The target is a DUF2147 domain-containing protein from Pseudomonadota. Its binding site combines a largely hydrophobic loop, the neighbouring strands with their charged side chains, and part of the N-terminal segment.

Target sequence: MIRRLSLALASLSLLTVATAGHTATPTAPVAPAAPAPKAAVDLNSPIGLWETIDDETKKPKSIVRLYDQGGVISGKVEKLLNRPAGDENPLCTECSDERKDKPILGMVIMWGMKKSEDGWEDGKIFDPKKGKTYSCQFKLAEGGKKLEVRGYIGVVALGRTQTWNRVQ

The starting design is a helical minibinder of 85 residues: SKEAEAAVDDLTLKVFGSETEEAVRRVYREAVRLGVSSLLVARMRKMRRELRANSKKQPEVAEILEQAIDELEVLEEAHAEYLAQ

Folding the sequences together gives this model.
Amino acid sequence: MIRRLSLALASLSLLTVATAGHTATPTAPVAPAAPAPKAAVDLNSPIGLWETIDDETKKPKSIVRLYDQGGVISGKVEKLLNRPAGDENPLCTECSDERKDKPILGMVIMWGMKKSEDGWEDGKIFDPKKGKTYSCQFKLAEGGKKLEVRGYIGVVALGRTQTWNRVQ
Amino acid sequence: SKEAEAAVDDLTLKVFGSETEEAVRRVYREAVRLGVSSLLVARMRKMRRELRANSKKQPEVAEILEQAIDELEVLEEAHAEYLAQ
């Protein structure tokens, strides 16, 4: 007899999200103020603007800004794309901490990404649609034009990888 | 290949979410049809190793995953015997 919590299936299918949200942790880093003046893009760095794709619709969903703060990479929702009329600025109704009912726009949804030999690891990514936080690792691909972002439960083998497109 | 890895990711998640032996058997049949059954088996073995190395970090999640792997190994053995006939 198989005894399962159905938790992981629902959780992982929405990792494609949804970066369209504010993050909700007690210790999430404060997003920086306005970014520094525009500098040349460093294709060997994850820092910059990344377009995320909704895995179900295959359409752009958000722009996420990745930034370095204290030697680790964090990410915030800079812009929401393709929102329904009348729902352009959704709130995080599924958040369970101090970010409950806060705007998803501007929310920190990725944090704690530490540089490793092959990429960045040991961080977290938050899905505001489900209100769930996953373990995260990512690496640059295609000469820095893509970001391969893997969210997982427990072990890296139990997860999904999404490809984000560099905007800047 | 990247397509094969994505298929195995999806099949692994389907195994994790399966509530019956019949559901797990359907996932194995799909893996055979897609030509990735050996890759799925390799993923299951990798997942077992990772669960055992990391069980103290998330003991509830590790326990759930171990149960799923135990059932998958029973199914793998049965399928291997069938294929050997």

All structures and effects here come from computational prediction, and none is confirmed by experiment. Each mutant is made from the best design so far, called the reference, and compared with it.

## Mutant E50D

The E50D mutation is predicted to leave affinity about unchanged. On binder helix 3, E50 rests against target V155. The shorter aspartate keeps no steady contact and the pose shifts, which suggests that this contact is dispensable here. The starting design remains the reference.

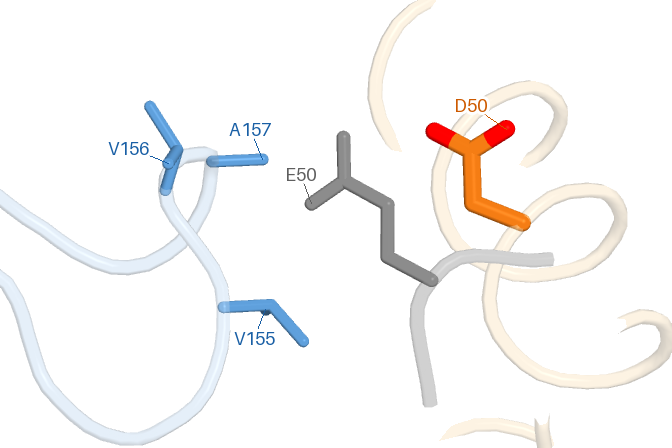
E50D beside target V155, V156 and A157, with the old side chain gray, the new one orange and the target's residues blue. Each close-up shows one of several predicted models, with close polar atoms joined by dashes; a bond that most other predictions lack is treated as absent in the text.

## Mutant M47V

M47V makes the binder's predicted binding far better. On helix 3, methionine lies against target V155 and L158. Valine meets target A157 and L158, and binder K46 gains a contact with A157. The compact, branched side chain probably lets the hydrophobic loop sit more snugly against the helix. This mutant becomes the reference.

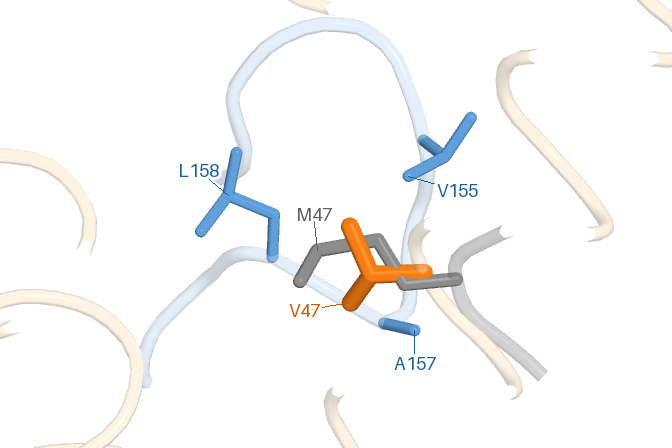
M47V with target V155, A157 and L158.

## Mutant D10N, V24M, K46L

The mutant combining D10N, V24M and K46L is expected to bind far worse, and no reliable pose emerges. In the reference, binder D10 forms a salt bridge with target R160, binder K46 touches target A157, and V24 on helix 2 has no steady partner. Disturbing either contact could contribute, but the effects cannot be separated. The reference stands.

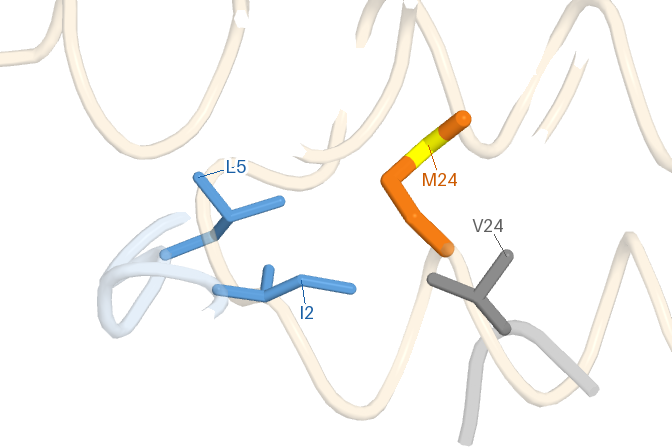
V24M laid onto the reference pose, with target I2 and L5.

## Mutant V47N

With V47N installed, the design is predicted to be a far inferior binder, with no dependable placement. Asparagine is close to valine in size, but its amide needs hydrogen bonds that the side chains of target A157 and L158 cannot supply. The position appears to need a residue both compact and nonpolar. Valine stays.

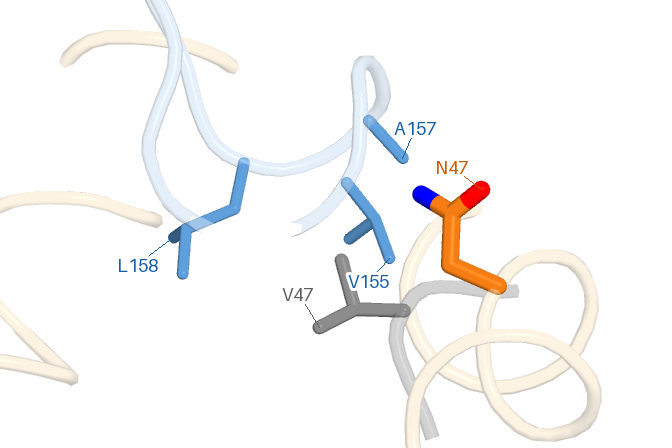
V47N laid onto the reference pose, with target V155, A157 and L158.

## Mutant D10E

Modelling indicates that D10E leaves the interface about as strong as before. The pose shifts, yet the longer glutamate on helix 1 preserves the salt bridge to target R160. This ion pair evidently accommodates an extra methylene group. The reference keeps D10.

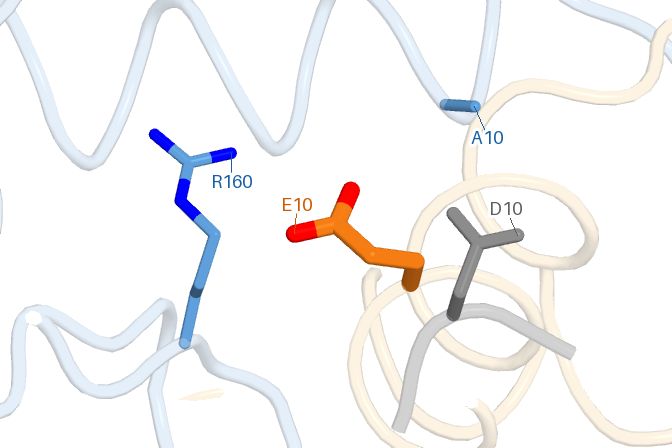
D10E with target A10 and R160.

## Mutant E19K, E50R, Q67N

Together, E19K, E50R and Q67N compromise predicted affinity. As the pose shifts, binder loop residue 19 loses its faint contacts with target I2, R3 and L5, and residue 67 on helix 4 stops grazing target M1 and I2. Binder R50 still meets target V155. Two charge reversals may be unwelcome near an arginine-rich site, though neither is isolated. The swaps are not kept.

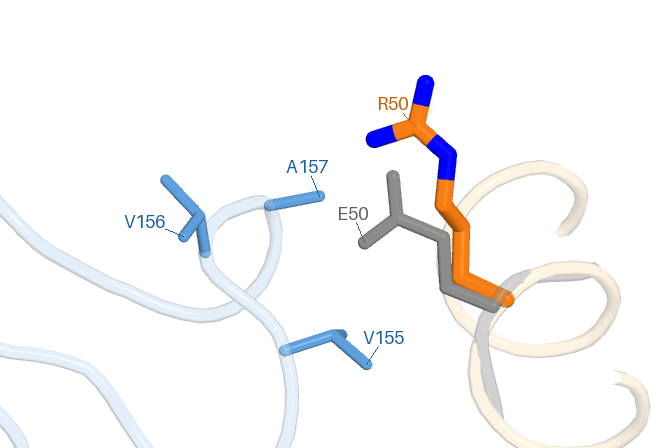
E50R with target V155, V156 and A157.

## Mutant F16D, S18E, L51A

F16D, S18E and L51A make computed binding far worse and leave the pose uncertain. In the reference, F16 on helix 1 nestles among target L7, I153 and L158, binder L51 meets target V155, and binder S18 brushes target R3. Placing a carboxylate in the phenylalanine's hydrophobic surroundings is a plausible cause, although the other swaps may contribute. The reference is unchanged.

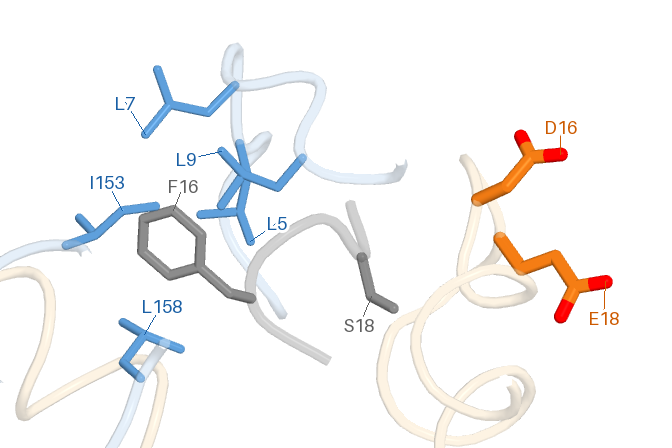
F16D and S18E laid onto the reference pose, with target L5, L7, L9, I153 and L158.

## Mutant D9L, L13F, E63D

For the mutant carrying D9L, L13F and E63D, the prediction is far worse binding, without a trustworthy pose. Leucine cannot reproduce the salt bridge from binder D9 to target R150. Phenylalanine may crowd the space where binder L13 fits against target L9, L158, G159 and R160. Binder E63 has no steady contact, so the two helix 1 swaps are the likelier causes. None is retained.

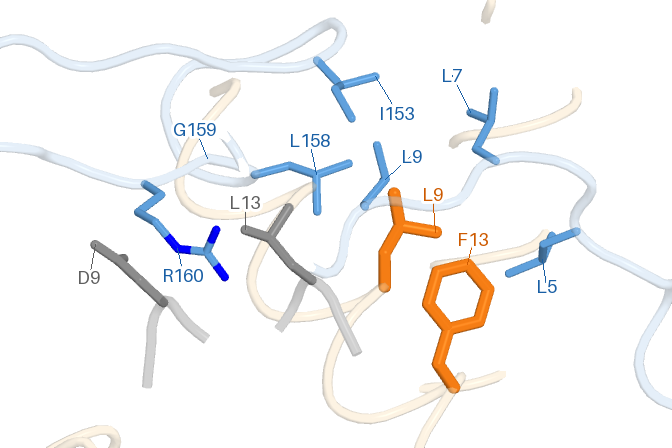
L13F and D9L laid onto the reference pose, with target residues including L9, L158, G159 and R160.

## Mutant E19H

With E19H in place, the design is expected to be a roughly equivalent binder. The loop glutamate only skims target I2, R3 and L5, and histidine has no lasting contact in the shifted pose. These peripheral contacts seem to contribute little. The reference keeps E19.

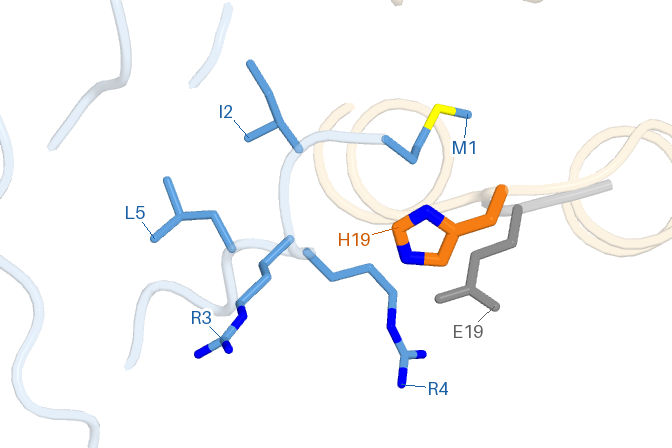
E19H with target M1, I2, R3, R4 and L5.

## Mutant D10Q

In the model, D10Q leaves the strength of the interface about intact. The pose shifts, and the salt bridge to target R160 gives way to a slight touch from the neutral amide. A charge at binder position 10 thus appears optional, making its loss alone an unlikely explanation for the earlier mutant containing D10N. The reference stands.

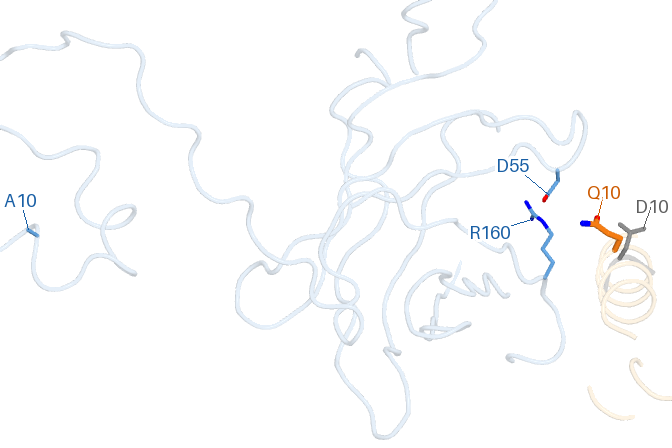
D10Q with target A10, D55 and R160.

## Mutant D9R, L13K, R43K

The swaps D9R, L13K and R43K severely reduce predicted affinity, and the binder cannot be placed with confidence. D9R puts a positive charge where an acid pairs with target R150, and L13K puts another where leucine meets target L9 and L158. R43K alters a binder residue that hydrogen-bonds to the backbone of target A157. Repulsion and buried charge are both plausible costs, but their shares are unknown. The reference is retained.

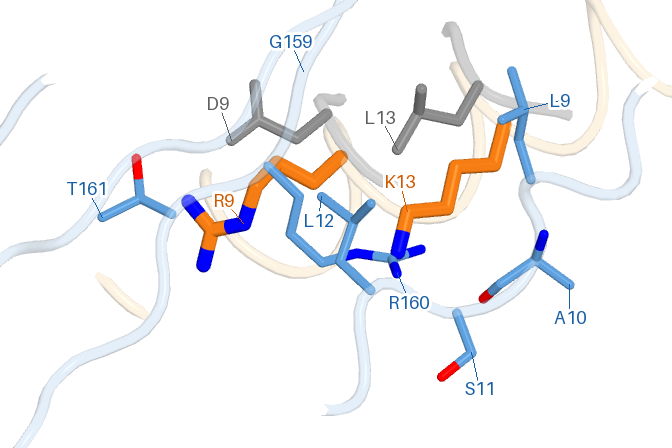
L13K and D9R laid onto the reference pose, with target residues including L9, G159, R160 and T161.

## Mutant E71H

E71H makes the design bind better in the prediction. Neither side chain at this helix 4 position has a steady target contact. The pose shifts, parting binder F16 from target I153 and binder Q58 from target G154. The contacts do not explain the gain. This mutant becomes the reference.

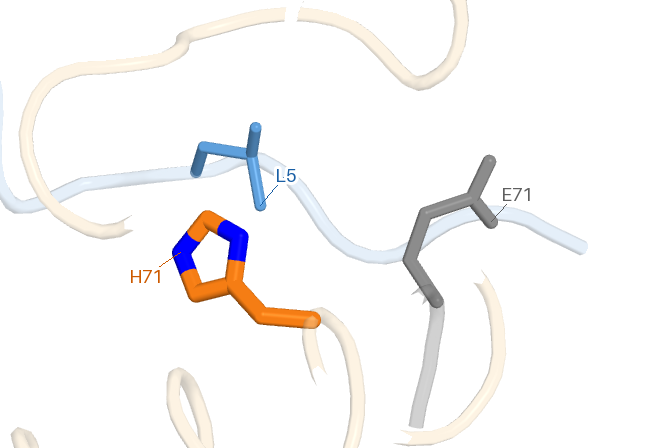
E71H with target L5, the old binder laid onto the new pose.

## Mutant D9W, F16W, T20G

The mutant with D9W, F16W and T20G is computed to bind far worse, with no credible pose. D9W removes the acid facing target R150, and F16W enlarges the ring lying against target L7 and L158. Binder T20 has no steady partner, though glycine could loosen its loop. Lost charge pairing and excess bulk may act together. The swaps are not carried forward.

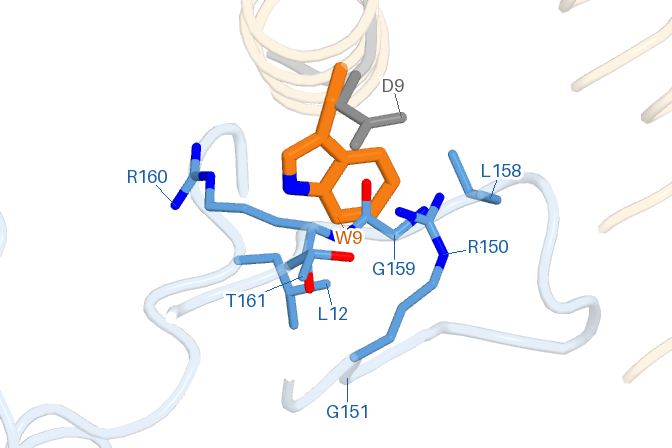
D9W laid onto the reference pose, with target residues including R150, L158, G159 and R160.

## Mutant G17D, E19D, D70E

With G17D, E19D and D70E installed, the design is modelled as a comparable binder. Binder residues 17 and 19 lose marginal contacts with target L9 and L5, respectively. Residue 70 on helix 4 gives up both its packing and its salt bridge with target R3. These links to the target's N-terminal segment appear expendable. The reference does not change.

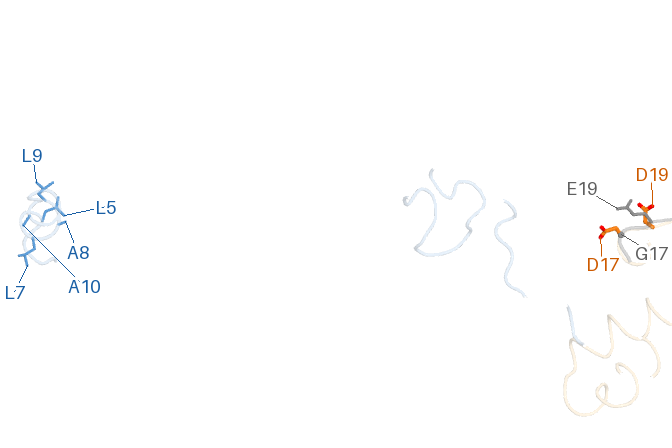
E19D and G17D with target L5, L7, A8, L9 and A10.

## Mutant F16M, L51A, D70E

Modelling indicates that F16M, L51A and D70E together strengthen the interface. Binder M16 keeps the contact with target L158 but not L7, and the small A51 scarcely reaches target V155. Binder E70 stays against target R3, trading the salt bridge for a hydrogen bond to its backbone.

Elsewhere, binder E50 gains a hydrogen bond to the backbone of target V156 and a contact with A157. Binder V61 reaches target G154, while binder L13 leaves target G159. Smaller nonpolar side chains may let the target loop settle differently, but no single swap can be credited. All three pass into the new reference.

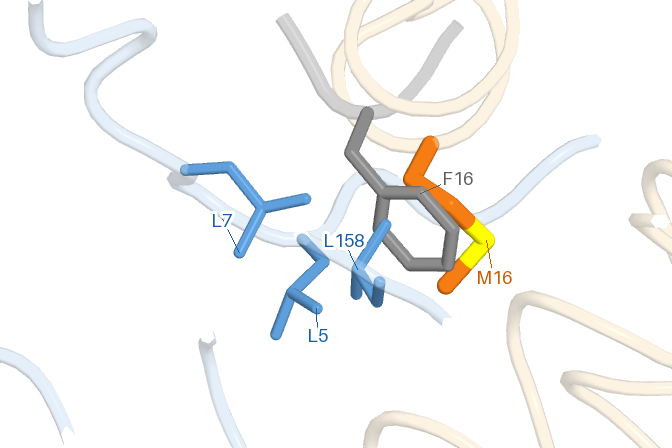
F16M with target L5, L7 and L158.

## Mutant E60Q

The E60Q mutation has little effect on predicted affinity. On helix 4, glutamate grazes target G154, whereas glutamine lightly touches both I153 and G154. Binder E21 also loses its contact with target I2. The charge at position 60 seems unimportant, and the reference keeps E60.

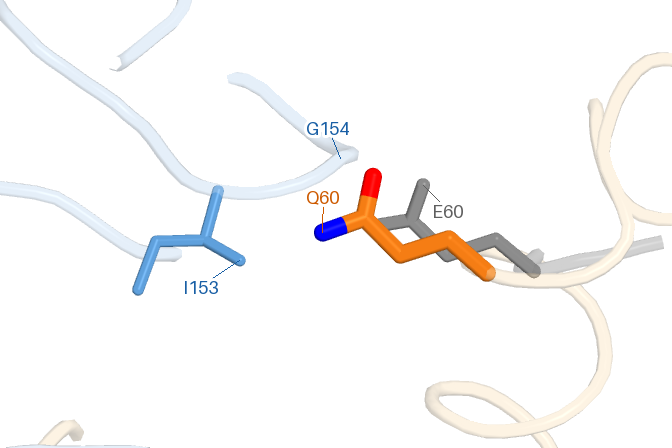
E60Q with target I153 and G154.

## What the predictions favor

The best design overall carries F16M, M47V, L51A, D70E and E71H. It is predicted to bind far better than the starting design, and its interface is modelled with confidence.

Final sequence: SKEAEAAVDDLTLKVMGSETEEAVRRVYREAVRLGVSSLLVARMRKVRREARANSKKQPEVAEILEQAIEHLEVLEEAHAEYLAQ

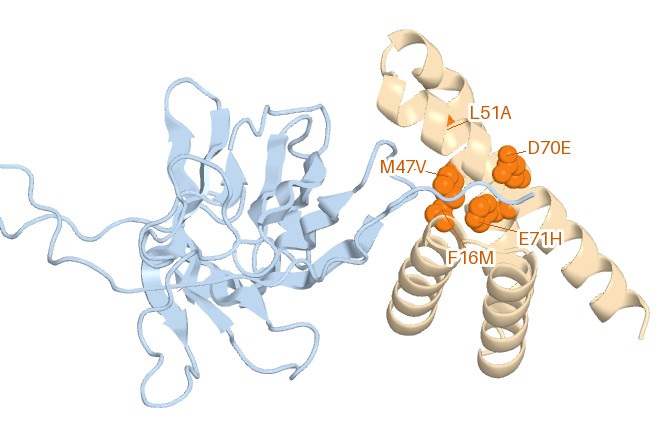
The final complex, with the target pale blue, the binder pale orange and the side chains that differ from the start as orange spheres.

The predictions favor a binder that holds the target's V155 to L158 loop with helices 1 and 3. The clearest preference is at binder position 47, beside target A157, where compact, nonpolar valine does far better than methionine or asparagine. Binder R43, K46 and E50 add packing or backbone hydrogen bonds along the same loop.

On helix 1, combined swaps suggest keeping an acid at position 9 opposite target R150, leucine at 13, and a moderately sized hydrophobic residue at 16 against target L158. Binder positions 10, 19 and 60 tolerate the single swaps tried, and histidine is favored over glutamate at 71 for no evident structural reason. The changes to avoid appear to be polar or charged groups in the hydrophobic contacts, extra bulk along helix 1, and added positive charge facing the target's arginines.